# Reshaping a nanobody interface against a Nitrososphaerota DUF2258 domain-containing protein

Target sequence: MPKLQTGTVIVGYYATKIRRALFAQNRELLKTGQLEASEVARAAGELNQKLYTALVEKLVLSKGDIVRVEIEYTVENSKIIWNFDSLKVGVYRRVDPDTVEAALKAIRQEKLQVEANG

Starting nanobody: QVQLQQSGGGLVQAGGSLRLSCAASGRTFSDDPMGWFRQAPGKEREFVGGIEDVGGYTTYADSVRGRFTISRDDAKATVYLQMNSLKPEDTAVYYCATPRPFHSYIYDGRHLIWGQGTQVTVSS

Predicted starting complex, target first:
């Protein structure tokens, strides 16, 4: 059973990665005319729209957050049919860069304080 | 943000040819599919054709299949619409489009960034 996997990607790129992977996985069927390019695009759009709802609208992820997507599908009668029961999504939120910098600033301020007292 | 700058429209006799250009500026071009739409007076904007970012795959509306050809030049960040065997019914404002961030589907006219539009007029 064919499986689409993105690996680790930033949220800003998941839709492109899925589209490109789906075209690449079905290159032979596209070459022989057993699948039309419009059907591959439709299927990628279907999955990407559902993921948009989950990742962007519900989870409110930013473009710099990390996602991994994995889903199985079949190709039947020149149609791509997703098995949504097989959908697995890993989600990794970034710590805000300003929060990280604030923590680093505390380290820098402690060093300056030690030098001034010394 | 991507900005789409169109060129190449004008007046042409029925049976003639015209080539439209759509140049992207600002952000990255090569990762996005591109589409062409048109809107005739008093009608809704309709899909004309599209080209994927990978493999050069194209899709066309039935009304233009065999007469219009889409190509892209990633080095120039430009997509082209070659229109041959033009008919008065092809008279419209033509728009190029590409998906907004997080989106990837160009065929239904939703969630797209649009060019400014180019008038094409086909005289009988």

The site on this DUF2258 protein was mostly helical and had three main parts: a basic patch at Arg19 and Arg20, a hydrophobic surface around Phe23 and Leu30, and a largely nonpolar cluster of Val11, Tyr14, Tyr52 and Val56. The nanobody's CDR1 and CDR2 met the arginines, CDR2 covered Phe23, and CDR3 stretched from the cluster to target Ala41 and Arg42.

All structures and outcomes here were predicted computationally and remain unverified by experiment. Numbering is sequential along each chain, without an antibody scheme. Each variant was built on the best design so far, called the reference.

## S104E

The S104E replacement seemed to hurt predicted binding badly and was dropped. Binder Ser104 had rested against target Arg19 and hydrogen-bonded to Asn48. Glutamate near arginine sounds attractive, but the longer side chain may not have fitted. The variant could not be placed reliably on the target, so the cause remained uncertain.

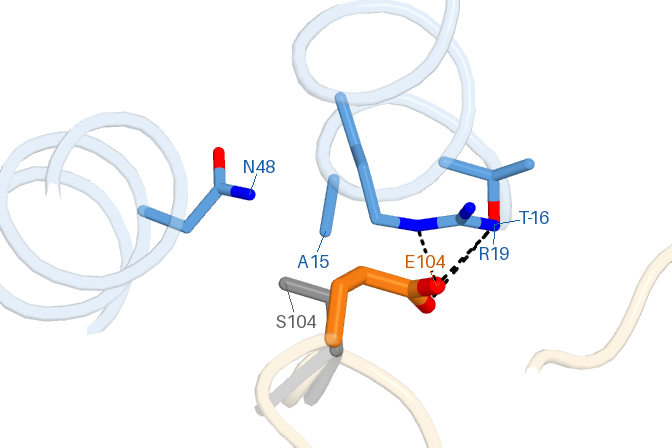
S104E, with the old side chain in gray, the new one in orange, and target Ala15, Thr16, Arg19 and Asn48 in blue. Throughout, dashed lines are the polar contacts of just the one model drawn; some don't hold up in repeat predictions, and the text doesn't count them.

## Y57I

The binder was altered by Y57I, and its predicted grip stayed about the same. Isoleucine retained tyrosine's contacts with target Phe23 and Leu30 but lost Ala37, while other contacts came and went elsewhere. An aliphatic side chain apparently served this hydrophobic surface about as well as a ring. The reference kept Tyr57.

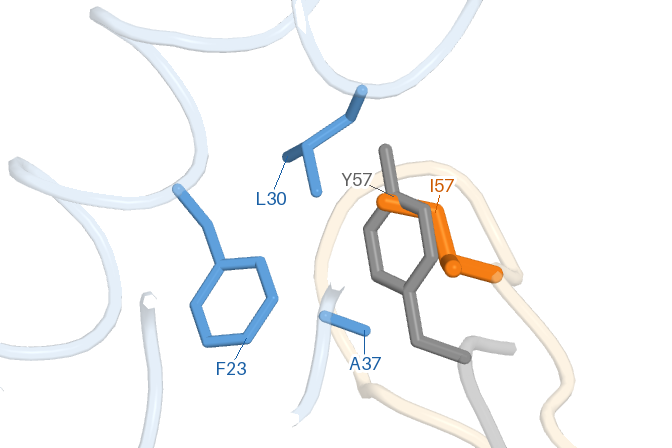
Y57I beside target Phe23, Leu30 and Ala37.

## F102Y

The effect of F102Y on modelled binding was an improvement, making it the new reference. Like phenylalanine, tyrosine lay against target Val11, Tyr52, Val56 and Lys63. It added packing and a backbone hydrogen bond with target Tyr14, so the gain plausibly came from adding a polar anchor while preserving the ring's fit.

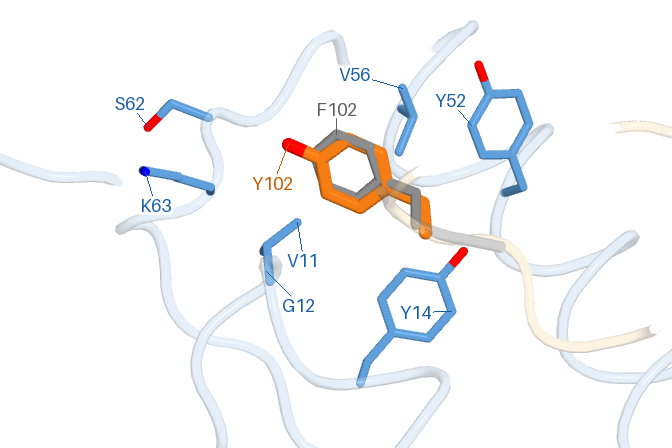
F102Y among target Val11, Tyr14, Tyr52, Val56 and Lys63.

## P33A and Y102D

With P33A and Y102D, predicted affinity was far lower than the reference's, and neither was kept. Binder Pro33 had leaned on target Arg19, and binder Tyr102 had occupied the nonpolar cluster. No dependable model of the new complex emerged. Burying a carboxylate is costly and removing proline can loosen a loop, so either replacement could have contributed.

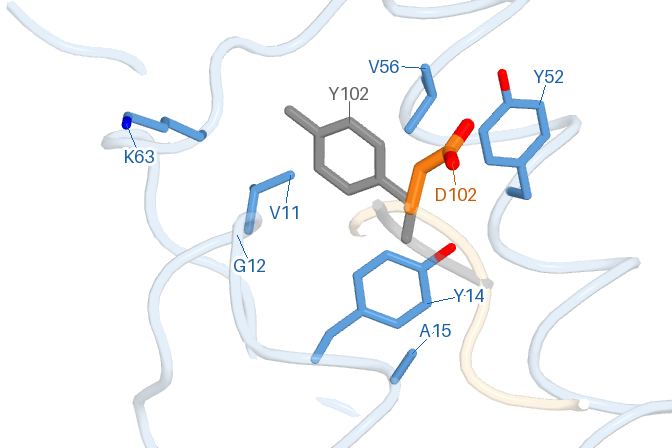
Y102D, overlaid on the earlier design's pose, with target Val11, Tyr14, Tyr52 and Val56.

## Y102L and Y105D

Y102L with Y105D was computed to be unfavorable for binding and was discarded. Binder Leu102 touched target Gly12, Tyr14 and Tyr52 but gave up Val11, Val56, Lys63 and the hydrogen bond. Binder Tyr105 had covered target Ala41 and Arg42, whereas aspartate only grazed Arg19 and Gly45. Lost packing at either position could explain the decline.

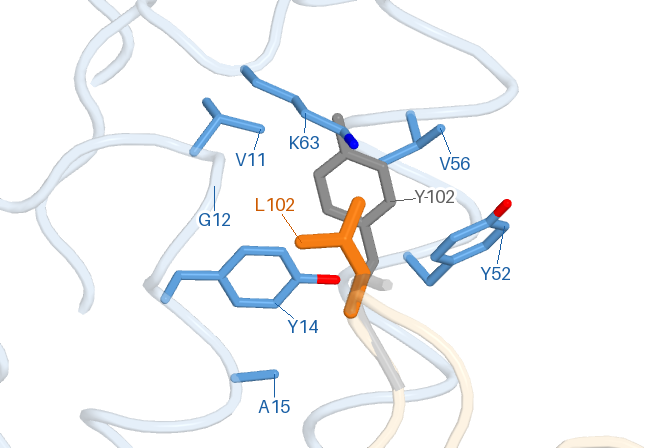
Y102L with target Val11, Gly12, Tyr14, Tyr52 and Val56.

## S30T and Y105R

Combining S30T and Y105R appeared to damage predicted binding severely, so the reference stood. Binder Ser30 had made a backbone hydrogen bond to target Arg20, but the variant's contacts could not be established. Arginine at binder position 105 may have been repelled by target Arg42, against which tyrosine had packed, though this pair did not isolate that effect.

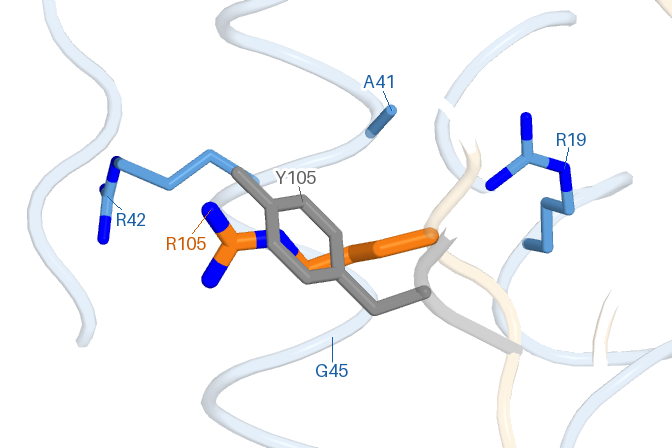
Y105R near target Arg19, Ala41, Arg42 and Gly45.

## V54I

Altering the binder by V54I left its expected grip essentially unchanged. Valine had packed against target Arg20, and isoleucine settled against Phe23 instead, perhaps an even trade. Binder Val54 stayed.

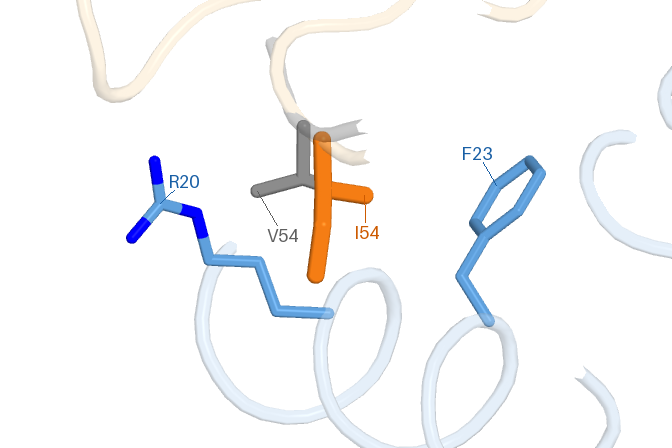
V54I beside target Arg20 and Phe23.

## V54D

Judged against the reference, V54D reduced predicted binding and was not retained. Aspartate hardly reached target Arg20, giving up valine's packing without forming a salt bridge. Given the tolerance for isoleucine, this position probably suited a nonpolar side chain, even beside an arginine.

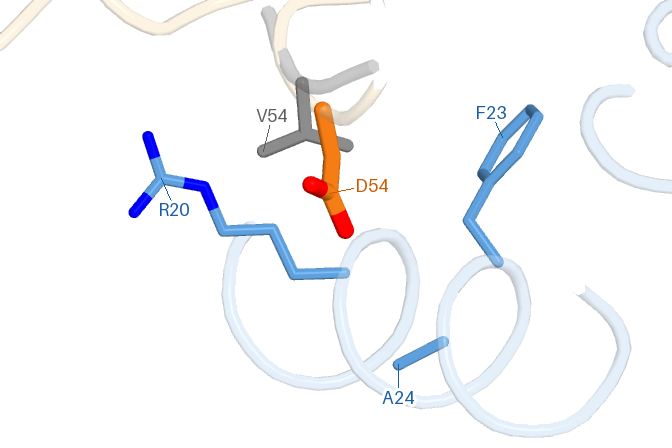
V54D with target Arg20, Phe23 and Ala24.

## D32Y

Variant D32Y had higher predicted affinity and became the reference. Aspartate had only brushed target Arg19, and tyrosine made similarly faint contact with Thr16 and Arg19. Binder Ser104 also lost its packing against target Arg19. These contacts did not explain the improvement.

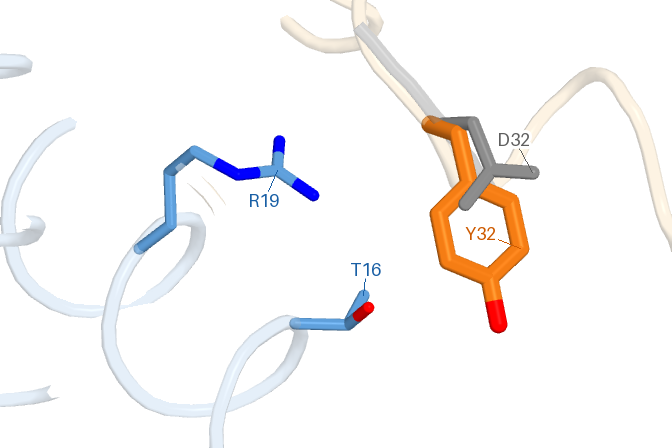
D32Y near target Thr16 and Arg19.

## Y102N and Y105S

Y102N with Y105S was unfavorable for modelled binding, so both tyrosines stayed. Binder Asn102 held only target Tyr14 and Tyr52, without the hydrogen bond, and binder Ser105 found no lasting contact. New packing by binder Ser104 on target Arg19 and binder Tyr107 on target Ser38 apparently could not make up for the missing rings.

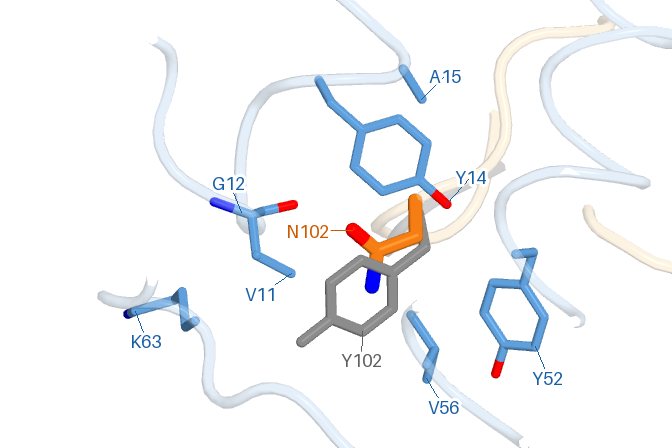
Y102N among target Val11, Tyr14, Tyr52, Val56 and Lys63.

## Y57F and Y107K

The Y57F and Y107K replacements seemed to help predicted binding, and both entered the reference. Binder Phe57 preserved the packing with target Phe23, Leu30 and Ala37, suggesting that the hydroxyl was dispensable. Binder Lys107 lost tyrosine's contact with target Ala41 and found no stable partner. The contacts offered no clear reason for the gain, and neither replacement could be credited alone.

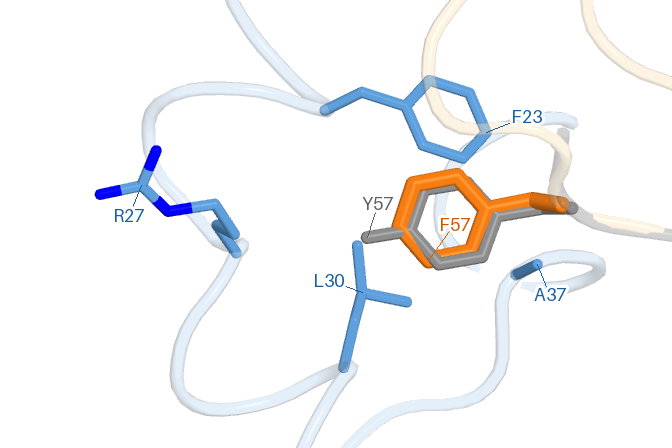
Y57F with target Phe23, Arg27, Leu30 and Ala37.

## D31W

The binder was changed by D31W, and its computed grip loosened. Tryptophan kept the packing against target Tyr13 and the backbone hydrogen bond to Arg19, and added another to Thr16, but the salt bridge to Arg20 disappeared. A bulky neutral ring probably suited this basic patch less well than an acid. The reference kept Asp31.

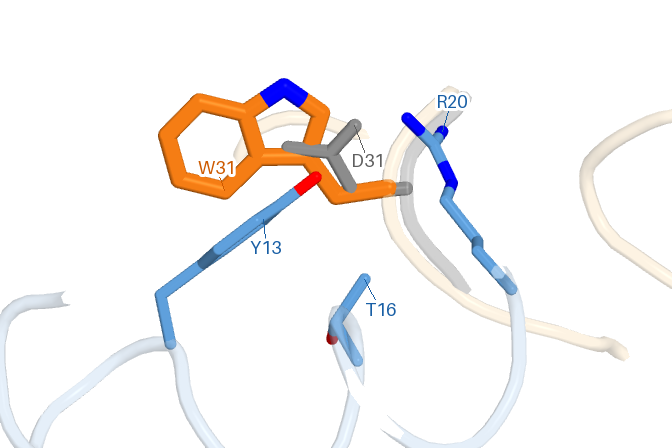
D31W beside target Tyr13, Thr16 and Arg20.

## S30T and T59D

The predicted effect of S30T with T59D was neutral, and neither was adopted. Binder Thr30 preserved the backbone hydrogen bond to target Arg20, while binder position 59 only skimmed target Ser38 before and after. This made Y105R the likelier cause of the earlier loss involving S30T.

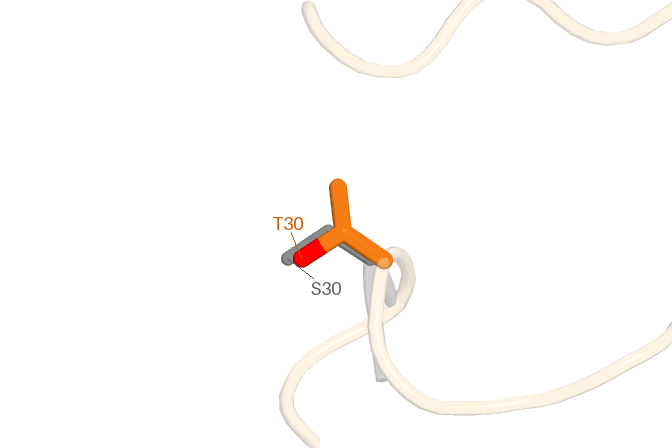
S30T, with no target residue close enough to be drawn.

## D31E and Y32E

The variant carrying D31E and Y32E had higher expected affinity and replaced the reference. Binder Glu31 kept its packing against target Tyr13 and its backbone hydrogen bond to Arg19, gained a hydrogen bond to Tyr13, and packed against Arg20 in place of the salt bridge. Binder Glu32 packed against and hydrogen-bonded to target Thr16, which tyrosine had scarcely reached.

Elsewhere, binder Asp53, Val54 and Phe57 gained packing with target Arg20, Ala24 and Arg27, respectively. Binder Ser30 lost its hydrogen bond, and binder Phe57 left target Ala37. Glutamate's reach may have allowed the new hydrogen bonds while placing negative charge near the arginines, although the two contributions were not separated.

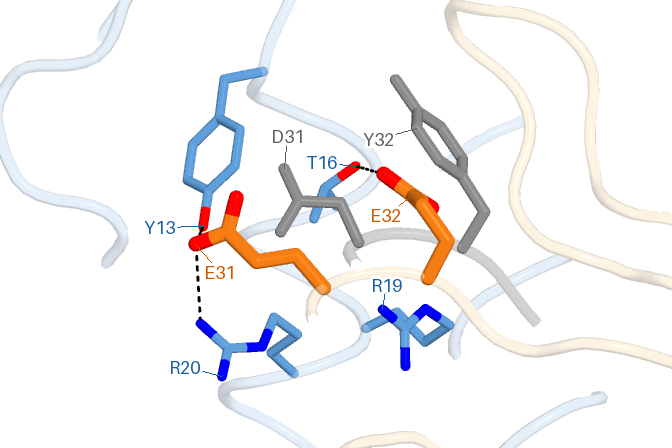
D31E and Y32E with target Tyr13, Thr16, Arg19 and Arg20.

## G55F and Y105L

G55F with Y105L was strongly unfavorable for predicted binding and was rejected. Binder Phe55 packed against target Ala24 and Arg27, where glycine had merely grazed Arg27. However, binder Leu105 lost target Arg42 and hardly met Ala41, and binder Glu32 let go of target Thr16. Binder Thr59 gained contacts with target Ser38, suggesting a wider shift that the added bulk, the lost ring or both could have caused.

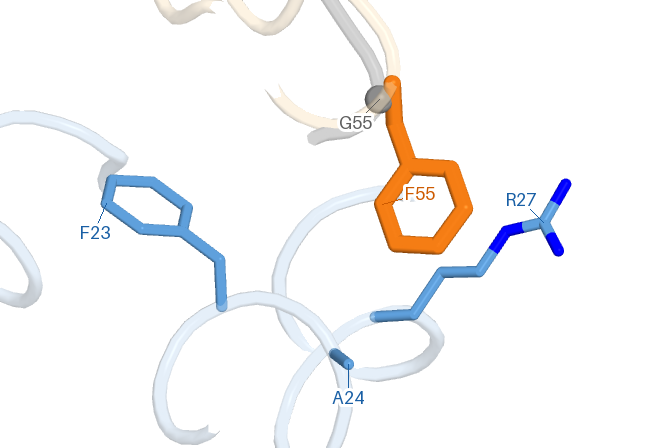
G55F near target Phe23, Ala24 and Arg27.

## The design with D31E, D32E, Y57F, F102Y and Y107K

The best design overall came from the D31E and Y32E variant. It had a confidently modelled interface and was predicted to bind far better than the starting nanobody.

Final sequence: QVQLQQSGGGLVQAGGSLRLSCAASGRTFSEEPMGWFRQAPGKEREFVGGIEDVGGFTTYADSVRGRFTISRDDAKATVYLQMNSLKPEDTAVYYCATPRPYHSYIKDGRHLIWGQGTQVTVSS

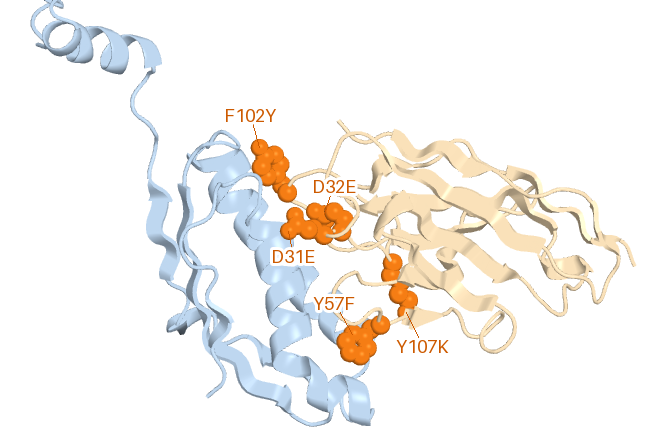
The whole final complex, with the target in pale blue, the binder in pale orange, and side chains that differ from the start as orange spheres.

## What this target wants from a binder

The predictions favored acidic residues around target Arg19 and Arg20, flanked by hydrophobic packing. On the binder, that meant glutamates at 31 and 32, alongside the salt-bridging Glu52 and Asp53, which were never varied. Valine or isoleucine suited binder position 54, and a sizable hydrophobic side chain suited 57, facing target Phe23 and Leu30. In CDR3, the models favored tyrosine at 102 for the nonpolar cluster and at 105 over target Ala41 and Arg42.

The predictions argued against tryptophan at binder position 31, aspartate at 54 and glutamate at 104, so a nearby arginine was not enough to justify an acid. Every variant that removed the ring at 102 or 105 also fared worse. Those replacements always came in pairs, but keeping both tyrosines was the choice the predictions best supported.